Side-chain changes in an antibody Fv against a thiamine-binding protein domain-containing protein

The starting design was an antibody Fv that sat against helices and nearby loops of its target, a thiamine-binding protein domain-containing protein. All structures here were modeled, so every effect on binding is a prediction rather than a measurement.

Target sequence: MVIADIAVMPLRPYKGEEEMYKVVDACIAEIEKSGLKCEIGAMSTTVEGDFDEVFELLKKVHKIPFNLGCERVITVARVDEKAGGLTIDEKLRNHR

Starting design: VH: QVQLVQSGAEVKKPGSSVKVSCKASGYTFTDYDISWVRQAPGQGLEWIGGIDPEDDETNYNAKFQGRVTITVDKSTTTAYMELSSLRSEDTAVYFCARTVEILDTYLLNVWGQGTTVTVSS VL: DIQMTQSPSSLSASVGDRVTITCKASQSISEAVAWYQQKPGKAPKFLIYADGVRFSGVPDRFSGSGSGTDFTLTISSLQPEDFATYFCQQGYSYPLTFGQGTKLEIK

Here is the predicted structure of the unmutated complex.
């Protein structure tokens, strides 16, 4: 089990801010449909899953803006892996 | 720029075969499926089938099963659709289109210009 | 196979009008609908997935709505370039299937 923090930033937004939010919301919805435990934050979405599952999801989510006609995308991911596994609840146990 | 460019118009006799080509450019060819769709004169759109260029896995509309063969050539980034035992009802414009998946939905985000196939005696 | 029943088959409207096109699936397809615009002699163009996730360059006057079996495409203020035939398509399962089309004509 690894934790990843994912932010997708389309660099060529559609007309207006609302259009860009809809593209990002499609990315978040893809994360939610993945079946992986996730927590939506203001700056990013955190997911928890098997290493290969998390990276397959990252690949898929990065492509969503291209499938919607964007021409350039930056995706930032931070991956936290502890030998033997790590979960969101374990990482946050002292802050709940 | 993502483009799909198709071969030119064909005039065929009943009972013959036609093979339409679709040259893809502007993206990684093996990342996306290619679908074929036809439109008879004054009619709607009909999905014929598709292919995954990565492993050549095909999926056909049962209506065309046994008469259609969809293939790809990775070295030329070209998809092909061959329709055999042609009838006058096969007169249509044939389109290739790039298939994408968004939120468990398959859709066709980029289309070729179409190839007119006319079947007449 | 999932049938898509589209209505109306044709529609006359004036520039500036609000237009609504309806599509009904023969079974629930969740939100798995796409809409296309086709002008005479041209290939269809992808417009919108689901409730308004628009393809790049599609104007914001185009919006979509619906879930389950009933879906709509709305053009909020019709422009001269919007006169075309519109198709819905279910992408829930293969074979992909399309509505019969709605021809939108200038009044």
């Amino acid at each position: 089990m690894v934790i990843a923090d994912i932010a997708v930033m389309p660099l060529r937004p559609y007309k207006g801010e609302e259009e860009m939010y809809k593209v990002v919301d499609a990315c978040i919805a893809e994360i939610e449909k993945s079946g992986l435990k996730c927590e939506i934050g203001a700056m990013s979405t955190t997911v928890e899953g098997d290493f290969d599952e998390v990276f397959e999801l990252l690949k898929k989510v990065h492509k969503i803006p291209f499938n919607l006609g964007c021409e350039r995308v930056i995706t930032v991911a931070r991956v936290d892996e502890k030998a033997g596994g790590l979960t969101i609840d374990e990482k946050l146990r002292n802050h709940r | 720029q993502v483009q799909l460019v198709q071969s030119g118009a064909e005039v065929k006799k009943p009972g013959s075969s036609v093979k339409v080509s679709c040259k893809a450019s502007g993206y990684t060819f093996t990342d996306y499926d290619i679908s074929w769709v036809r439109q008879a004169p004054g009619q709607g759109l009909e999905w014929i089938g598709g292919i995954d260029p990565e492993d050549d896995e095909t999926n056909y509309n049962a209506k065309f099963q046994g008469r259609v063969t969809i293939t790809v050539d990775k070295s030329t980034t070209t998809a092909y659709m061959e329709l055999s035992s042609l009838r006058s009802e096969d007169t249509a414009v044939y389109f290739c289109a790039r298939t994408v998946e968004i939120l468990d939905t398959y859709l066709l985000n980029v289309w070729g210009q179409g190839t007119t196939v006319t079947v007449s005696s | 196979d999932i049938q898509m029943t589209q209505s109306p088959s044709s529609l006359s409207a004036s520039v500036g009008d609000r237009v609504t096109i309806t599509c009904k699936a023969s079974q629930s397809i969740s939100e798995a609908v796409a809409w296309y615009q086709q002008k005479p002699g041209k290939a269809p163009k992808f417009l919108i997935y689901a409730d308004g996730v628009r393809f790049s360059g599609v104007p914001d006057r185009f919006s979509g709505s619906g879930s389950g079996t009933d879906f709509t495409l709305t053009i909020s203020s019709l422009q001269p370039e919007d006169f075309a035939t519109y198709f819905c398509q279910q992408g829930y399962s293969y074979p992909l299937t399309f509505g019969q089309g709605t021809k939108l004509e200038i009044k």

Residues are numbered sequentially along each chain, not by an antibody scheme. In heavy-chain CDR-H3, Val100 touched target Asn67, Ile102 lay against Ile64, Asn67 and Leu68, and Leu103 covered Ala29, Glu30 and Lys33. Heavy-chain Tyr32 and Asn109 hydrogen-bonded to target Asn67, while heavy-chain Asp31 and Asp104 formed salt bridges with target Lys63 and Lys33, respectively. In light-chain CDR-L2, Val53, Phe55 and Ser56 gathered around target Leu68 and Gly69, and light-chain Arg54 paired with target Glu19 but lay near the like charge of Lys22.

Heavy-chain V100L + light-chain F55H made predicted binding much weaker than for the starting design. Leucine lengthened the side chain that had met target Asn67, and histidine put a smaller, more polar ring where phenylalanine had covered Leu68 and Gly69. The variant could not be placed reliably on the target, so crowding and poorer nonpolar contact were only possible causes.

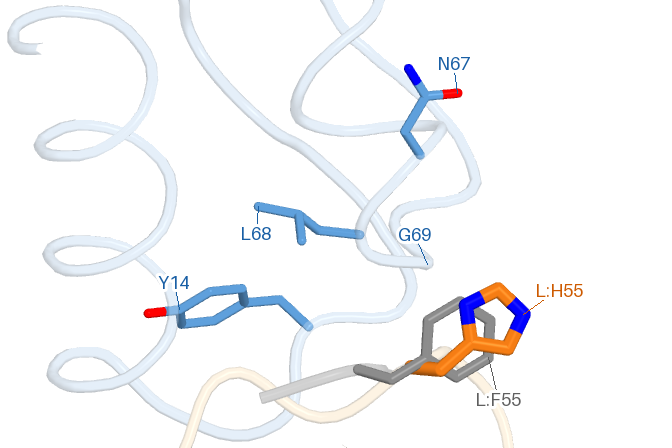
Light-chain F55H is shown near target Asn67, Leu68 and Gly69, with the old side chain gray, the new one orange and target residues blue. These views use one predicted model apiece and draw its polar contacts as dashes; the discussion ignores those that don't recur across predictions.

Heavy-chain L103H + D104W with light-chain V53Y + F55Y was computed to be strongly unfavorable against the starting design. Tryptophan removed the charge that had paired with target Lys33, histidine changed the contact along the same helix, and the tyrosines added bulk at positions facing Leu68. No dependable complex emerged to show which mattered.

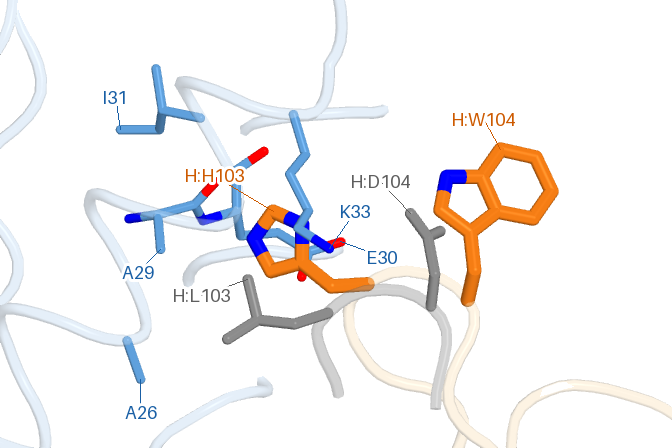
Heavy-chain L103H + D104W is overlaid on the earlier pose beside target Ala29, Glu30 and Lys33.

With heavy-chain D55K + V100A + L103H and light-chain S30G, predicted binding was stronger, and this became the best design so far. Heavy-chain His103 kept the leucine's contacts, including a main-chain hydrogen bond to target Glu30, and also reached Ala26, touching it and hydrogen-bonding to its backbone. A histidine ring can lie against a helix while offering a polar nitrogen, which may explain the gain, although it was not tested alone. Heavy-chain Ala100 still touched target Asn67, and the other two sites made no lasting contact. All four mutations were carried forward.

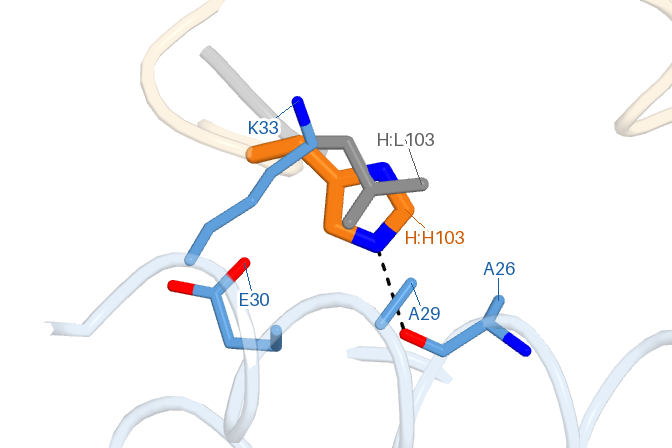
Heavy-chain L103H is shown with target Ala26, Ala29, Glu30 and Lys33.

Heavy-chain N109L + light-chain R54W gave much weaker predicted binding than the best design so far. Tryptophan removed a positive charge near target Lys22, but leucine lacked the amide of the asparagine that had bonded to the Asn67 backbone. The lost bond or the bulky indole may have outweighed any electrostatic relief, though the model was too uncertain to tell.

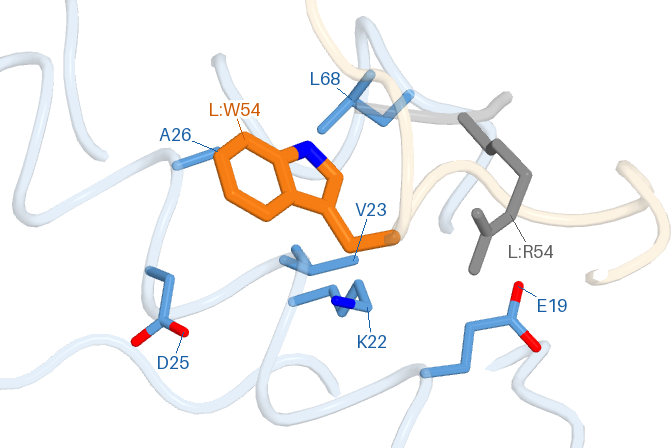
Light-chain R54W is overlaid on the earlier pose near target Glu19, Lys22 and Ala26.

The pair heavy-chain D31Y + I102L was computed to be highly unfavorable. Tyrosine could not replace the salt bridge to target Lys63, and leucine moved the branch point of the side chain that had fitted against Ile64, Asn67 and Leu68. Either charge or shape could have mattered, and no trustworthy pose was found.

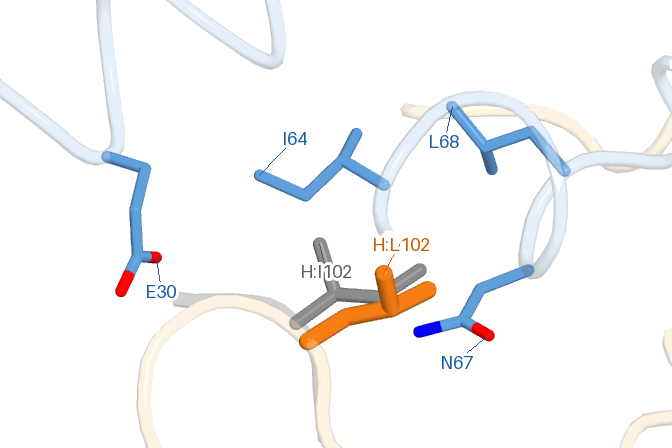
Heavy-chain I102L is shown with target Ile64, Asn67 and Leu68.

For heavy-chain L107V + light-chain F55Y, predicted binding was far weaker, and the Fv had no well-defined placement. Heavy-chain Leu107 had made no persistent target contact but may have supported its own loop. Tyrosine added a hydroxyl to the ring facing target Leu68 and Gly69, which could be costly if buried without a partner.

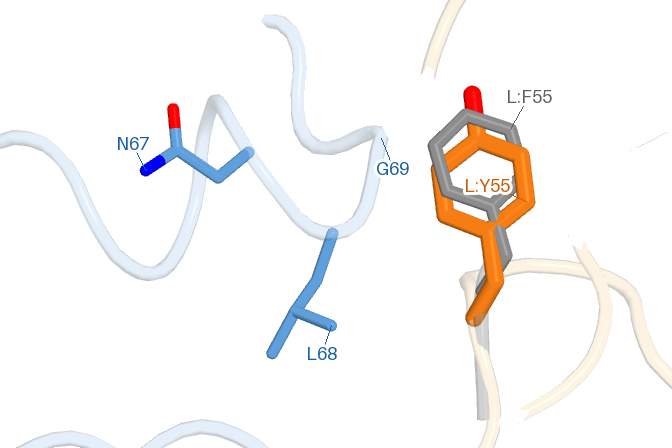
Light-chain F55Y is superimposed on the earlier pose by target Leu68 and Gly69.

Combining heavy-chain I102A + D104E + N109T with light-chain F55M was computed to be very unfavorable. Alanine removed most of the side chain against target Ile64 and Leu68, threonine shortened the reach toward the Asn67 backbone, and methionine replaced the flat ring over Gly69. Heavy-chain Asp104 already lacked a stable contact in the best design so far. Without a reliable complex, these effects could not be separated.

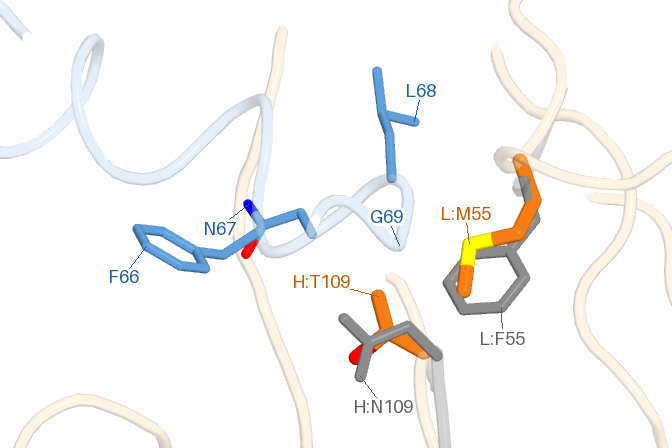
Light-chain F55M + heavy-chain N109T is shown with target Asn67, Leu68 and Gly69.

Heavy-chain Y32H + R98K left predicted binding much weaker and the pose unresolved. The tyrosine had both touched and hydrogen-bonded to target Asn67, whereas the arginine had only grazed Phe66. The shorter histidine may have failed to reach, although lysine could also have altered the base of CDR-H3.

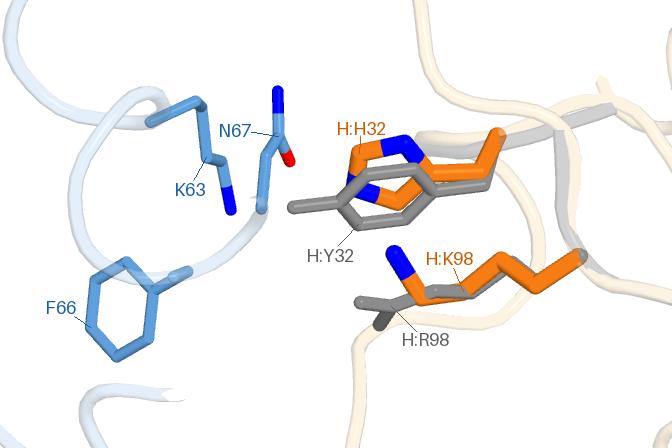
Heavy-chain Y32H + R98K is overlaid on the earlier pose near target Lys63, Phe66 and Asn67.

A variant with heavy-chain H103I + N109Q was computed to be strongly unfavorable. Isoleucine had no side-chain donor for the backbone of target Ala26. Glutamine kept the amide facing Asn67 but extended it by one carbon. Hydrogen bonds depend on distance and angle, so both may have suffered, though no credible pose confirmed this.

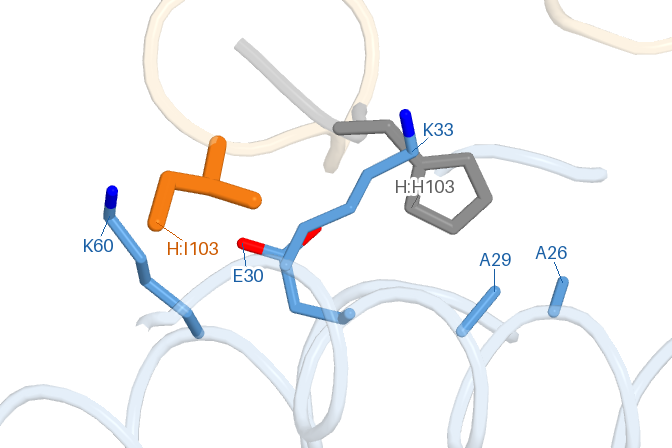
Heavy-chain H103I is set on the earlier pose beside target Ala26, Glu30 and Lys33.

After heavy-chain A100V + H103G, predicted binding was weaker. Valine touched target Asn67 just as alanine had. Glycine kept the main-chain hydrogen bond to Glu30, which needs no side chain, but lost the bond to Ala26 and the packing along that helix. The contacts thus pointed to the missing ring as the likelier cause.

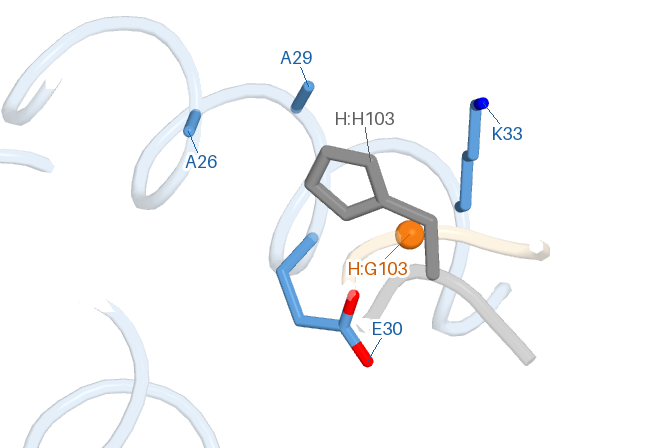
Heavy-chain H103G is shown with target Ala26, Ala29, Glu30 and Lys33.

Heavy-chain H103W + light-chain F55L was computed to be highly unfavorable, with no settled arrangement of the partners. Tryptophan may have been too large for the histidine's place between target Ala26 and Lys33. Leucine remained nonpolar but gave up the aromatic face that had covered Leu68 and Gly69.

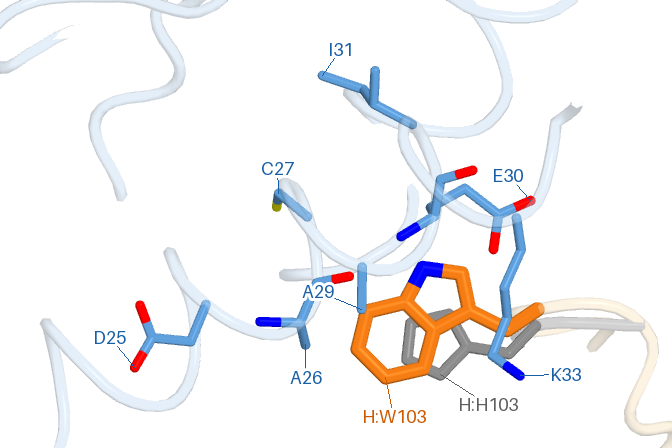
Heavy-chain H103W is overlaid on the earlier pose near target Asp25, Ala26, Glu30 and Lys33.

With heavy-chain D52N + N109G, predicted binding was far weaker. The aspartate had no consistent target partner, so contacts said little about its replacement. Glycine deleted the side chain at the position bonded to target Asn67 and may have loosened CDR-H3, an inference the uncertain model could not check.

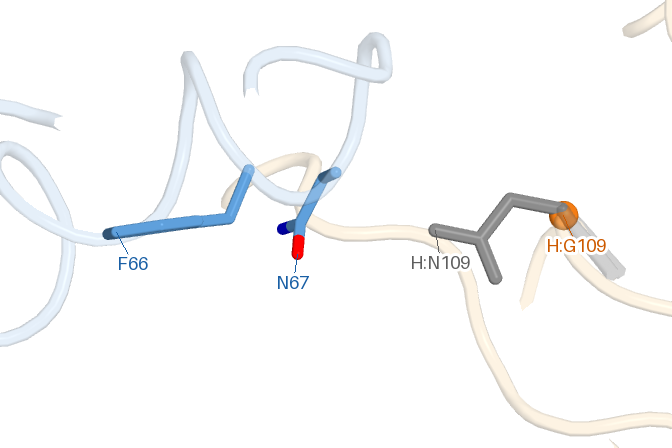
Heavy-chain N109G is superimposed on the earlier pose beside target Phe66 and Asn67.

Heavy-chain D104E + light-chain S56M was computed to be favorable, and both mutations joined the best design so far. Methionine kept the serine's backbone-to-backbone hydrogen bond with target Leu68 and its contact with Gly69, while extending to Pro13. A flexible nonpolar side chain suits a proline ring, so this added packing plausibly helped. The glutamate only brushed target Lys33, though it too may have contributed.

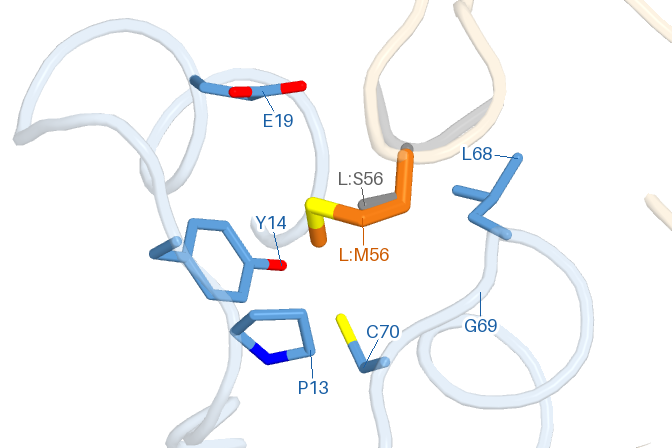
Light-chain S56M is shown with target Pro13, Leu68 and Gly69.

Heavy-chain A100H + H103W made predicted binding much weaker than for that design. One mutation put a ring where a methyl group had met target Asn67, and the other enlarged the ring beside Ala26 and Glu30. The Fv could not be positioned with confidence, but crowding was a reasonable guess.

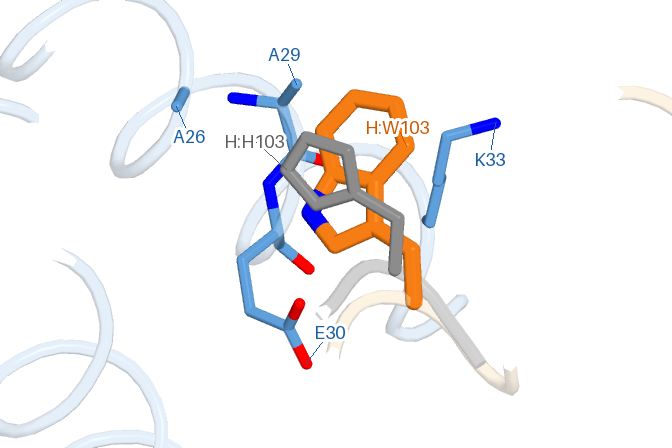
Heavy-chain H103W is set on the earlier pose by target Ala26, Ala29, Glu30 and Lys33.

The combination heavy-chain Y32R + E101D was computed to be very unfavorable and yielded no reliable pose. Arginine replaced the aromatic ring against target Asn67 with a flexible, charged chain. Heavy-chain Glu101 had bonded to that same asparagine through its backbone, so the contacts did not explain any cost of shortening it.

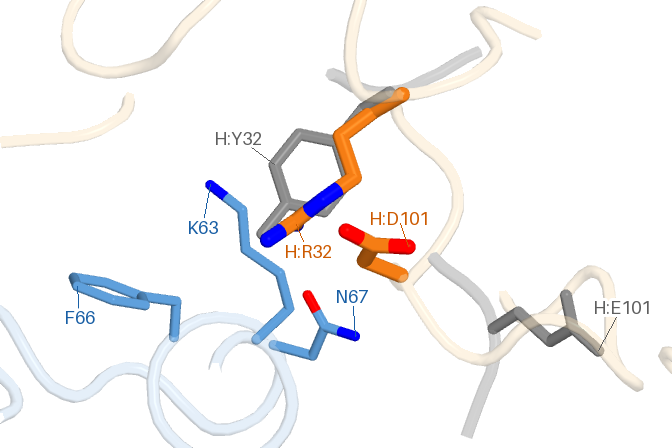
Heavy-chain Y32R + E101D is overlaid on the earlier pose near target Lys63, Phe66 and Asn67.

For heavy-chain E104R + light-chain Y49M, predicted binding was much stronger, and the variant became the best design so far. Where glutamate had scarcely reached target Lys33, arginine hydrogen-bonded to its backbone. Arginine's long side chain can donate to a carbonyl oxygen even when that oxygen belongs to a positively charged residue. In the light-chain framework, Met49 gave up the tyrosine's contact with target Leu68.

Elsewhere, salt bridges appeared from heavy-chain Glu101 to target Lys60 and from light-chain Asp60 to target Lys22, and light-chain Val53 reached target Ala26. These changes suggested that the Fv had settled a little differently, an effect that could not be assigned to either mutation alone.

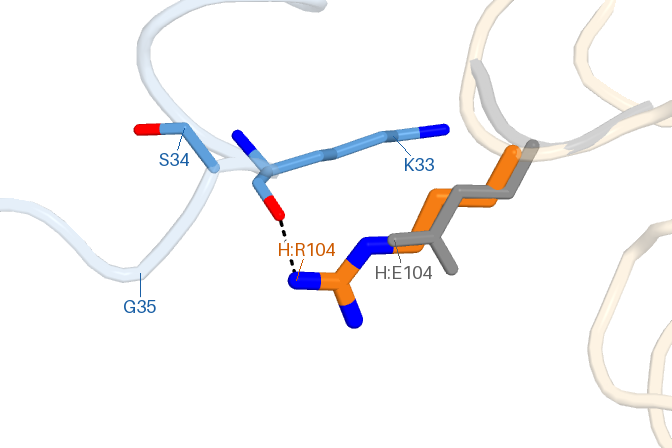
Heavy-chain E104R is shown with target Lys33, Ser34 and Gly35.

Heavy-chain R98Q + H103K was computed to be strongly unfavorable by comparison. Lysine retained the contacts with target Ala29, Glu30 and Lys33 but lost the packing and hydrogen bond at Ala26. Glutamine lost the arginine's glancing contact with Phe66 and Asn67, and heavy-chain Asp31 no longer packed against target Lys63. The interface seemed to have loosened in more than one place.

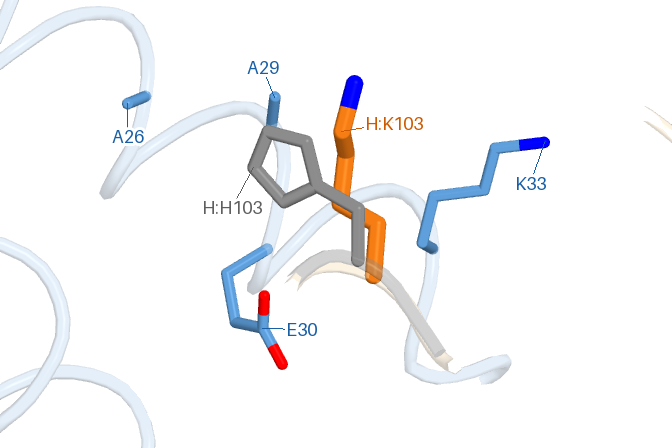
Heavy-chain H103K is shown with target Ala26, Ala29, Glu30 and Lys33.

With heavy-chain H103N + light-chain M56S, predicted binding was far weaker than for the best design so far. Asparagine added a hydrogen bond to the backbone of target Glu30 but lost touch with Ala26 and Ala29. Serine kept the main-chain bond to Leu68 and lay against Tyr14 and Gly69, whereas methionine had by now reached Pro13, Lys15 and Cys70. The new polar contact apparently did not repay the lost packing.

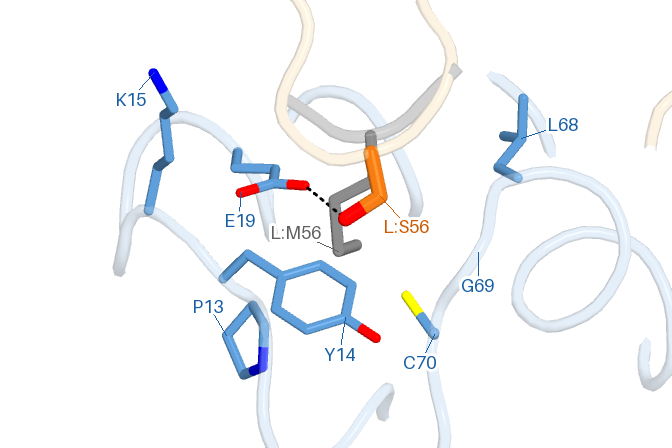
Light-chain M56S is shown with target Pro13, Tyr14, Lys15, Gly69 and Cys70.

The best design overall carried heavy-chain D55K + V100A + L103H + D104R and light-chain S30G + Y49M + S56M. Its interface was confidently modeled, and its predicted binding was much stronger than that of the starting design.

Final design: VH: QVQLVQSGAEVKKPGSSVKVSCKASGYTFTDYDISWVRQAPGQGLEWIGGIDPEKDETNYNAKFQGRVTITVDKSTTTAYMELSSLRSEDTAVYFCARTAEIHRTYLLNVWGQGTTVTVSS VL: DIQMTQSPSSLSASVGDRVTITCKASQSIGEAVAWYQQKPGKAPKFLIMADGVRFMGVPDRFSGSGSGTDFTLTISSLQPEDFATYFCQQGYSYPLTFGQGTKLEIK

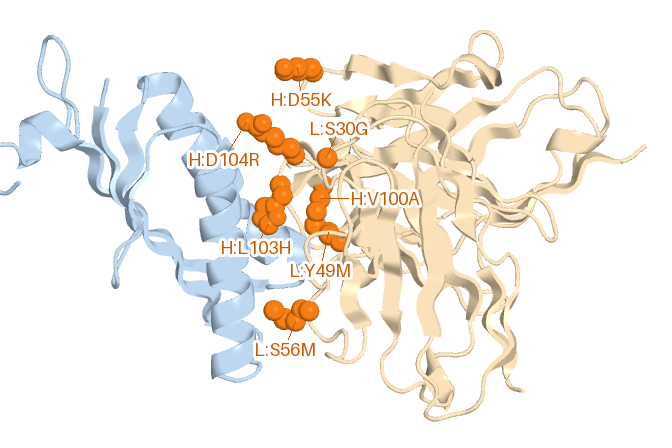
The whole final complex is shown with the target pale blue, the binder pale orange and side chains that differ from the start as orange spheres.

The predictions favored a binder that enclosed target Asn67, Leu68 and Gly69 with closely fitted side chains: heavy-chain Tyr32 and Asn109 for hydrogen bonds, a small residue at heavy-chain position 100, and heavy-chain Ile102 and light-chain Phe55 for nonpolar packing. Along the target helix from Ala26 to Lys33, they favored heavy-chain His103 and Arg104, each able to bond to backbone. At the edges, they favored a long nonpolar residue at light-chain position 56 and acidic partners for target Lys22, Lys60 and Lys63.

The predictions argued against bulk at heavy-chain position 100, replacements of heavy-chain His103 that abandoned target Ala26, and even conservative changes to heavy-chain Ile102, heavy-chain Asn109 or light-chain Phe55. Because every variant combined mutations, these preferences were best supported where they recurred, at heavy-chain positions 103 and 109 and light-chain position 55.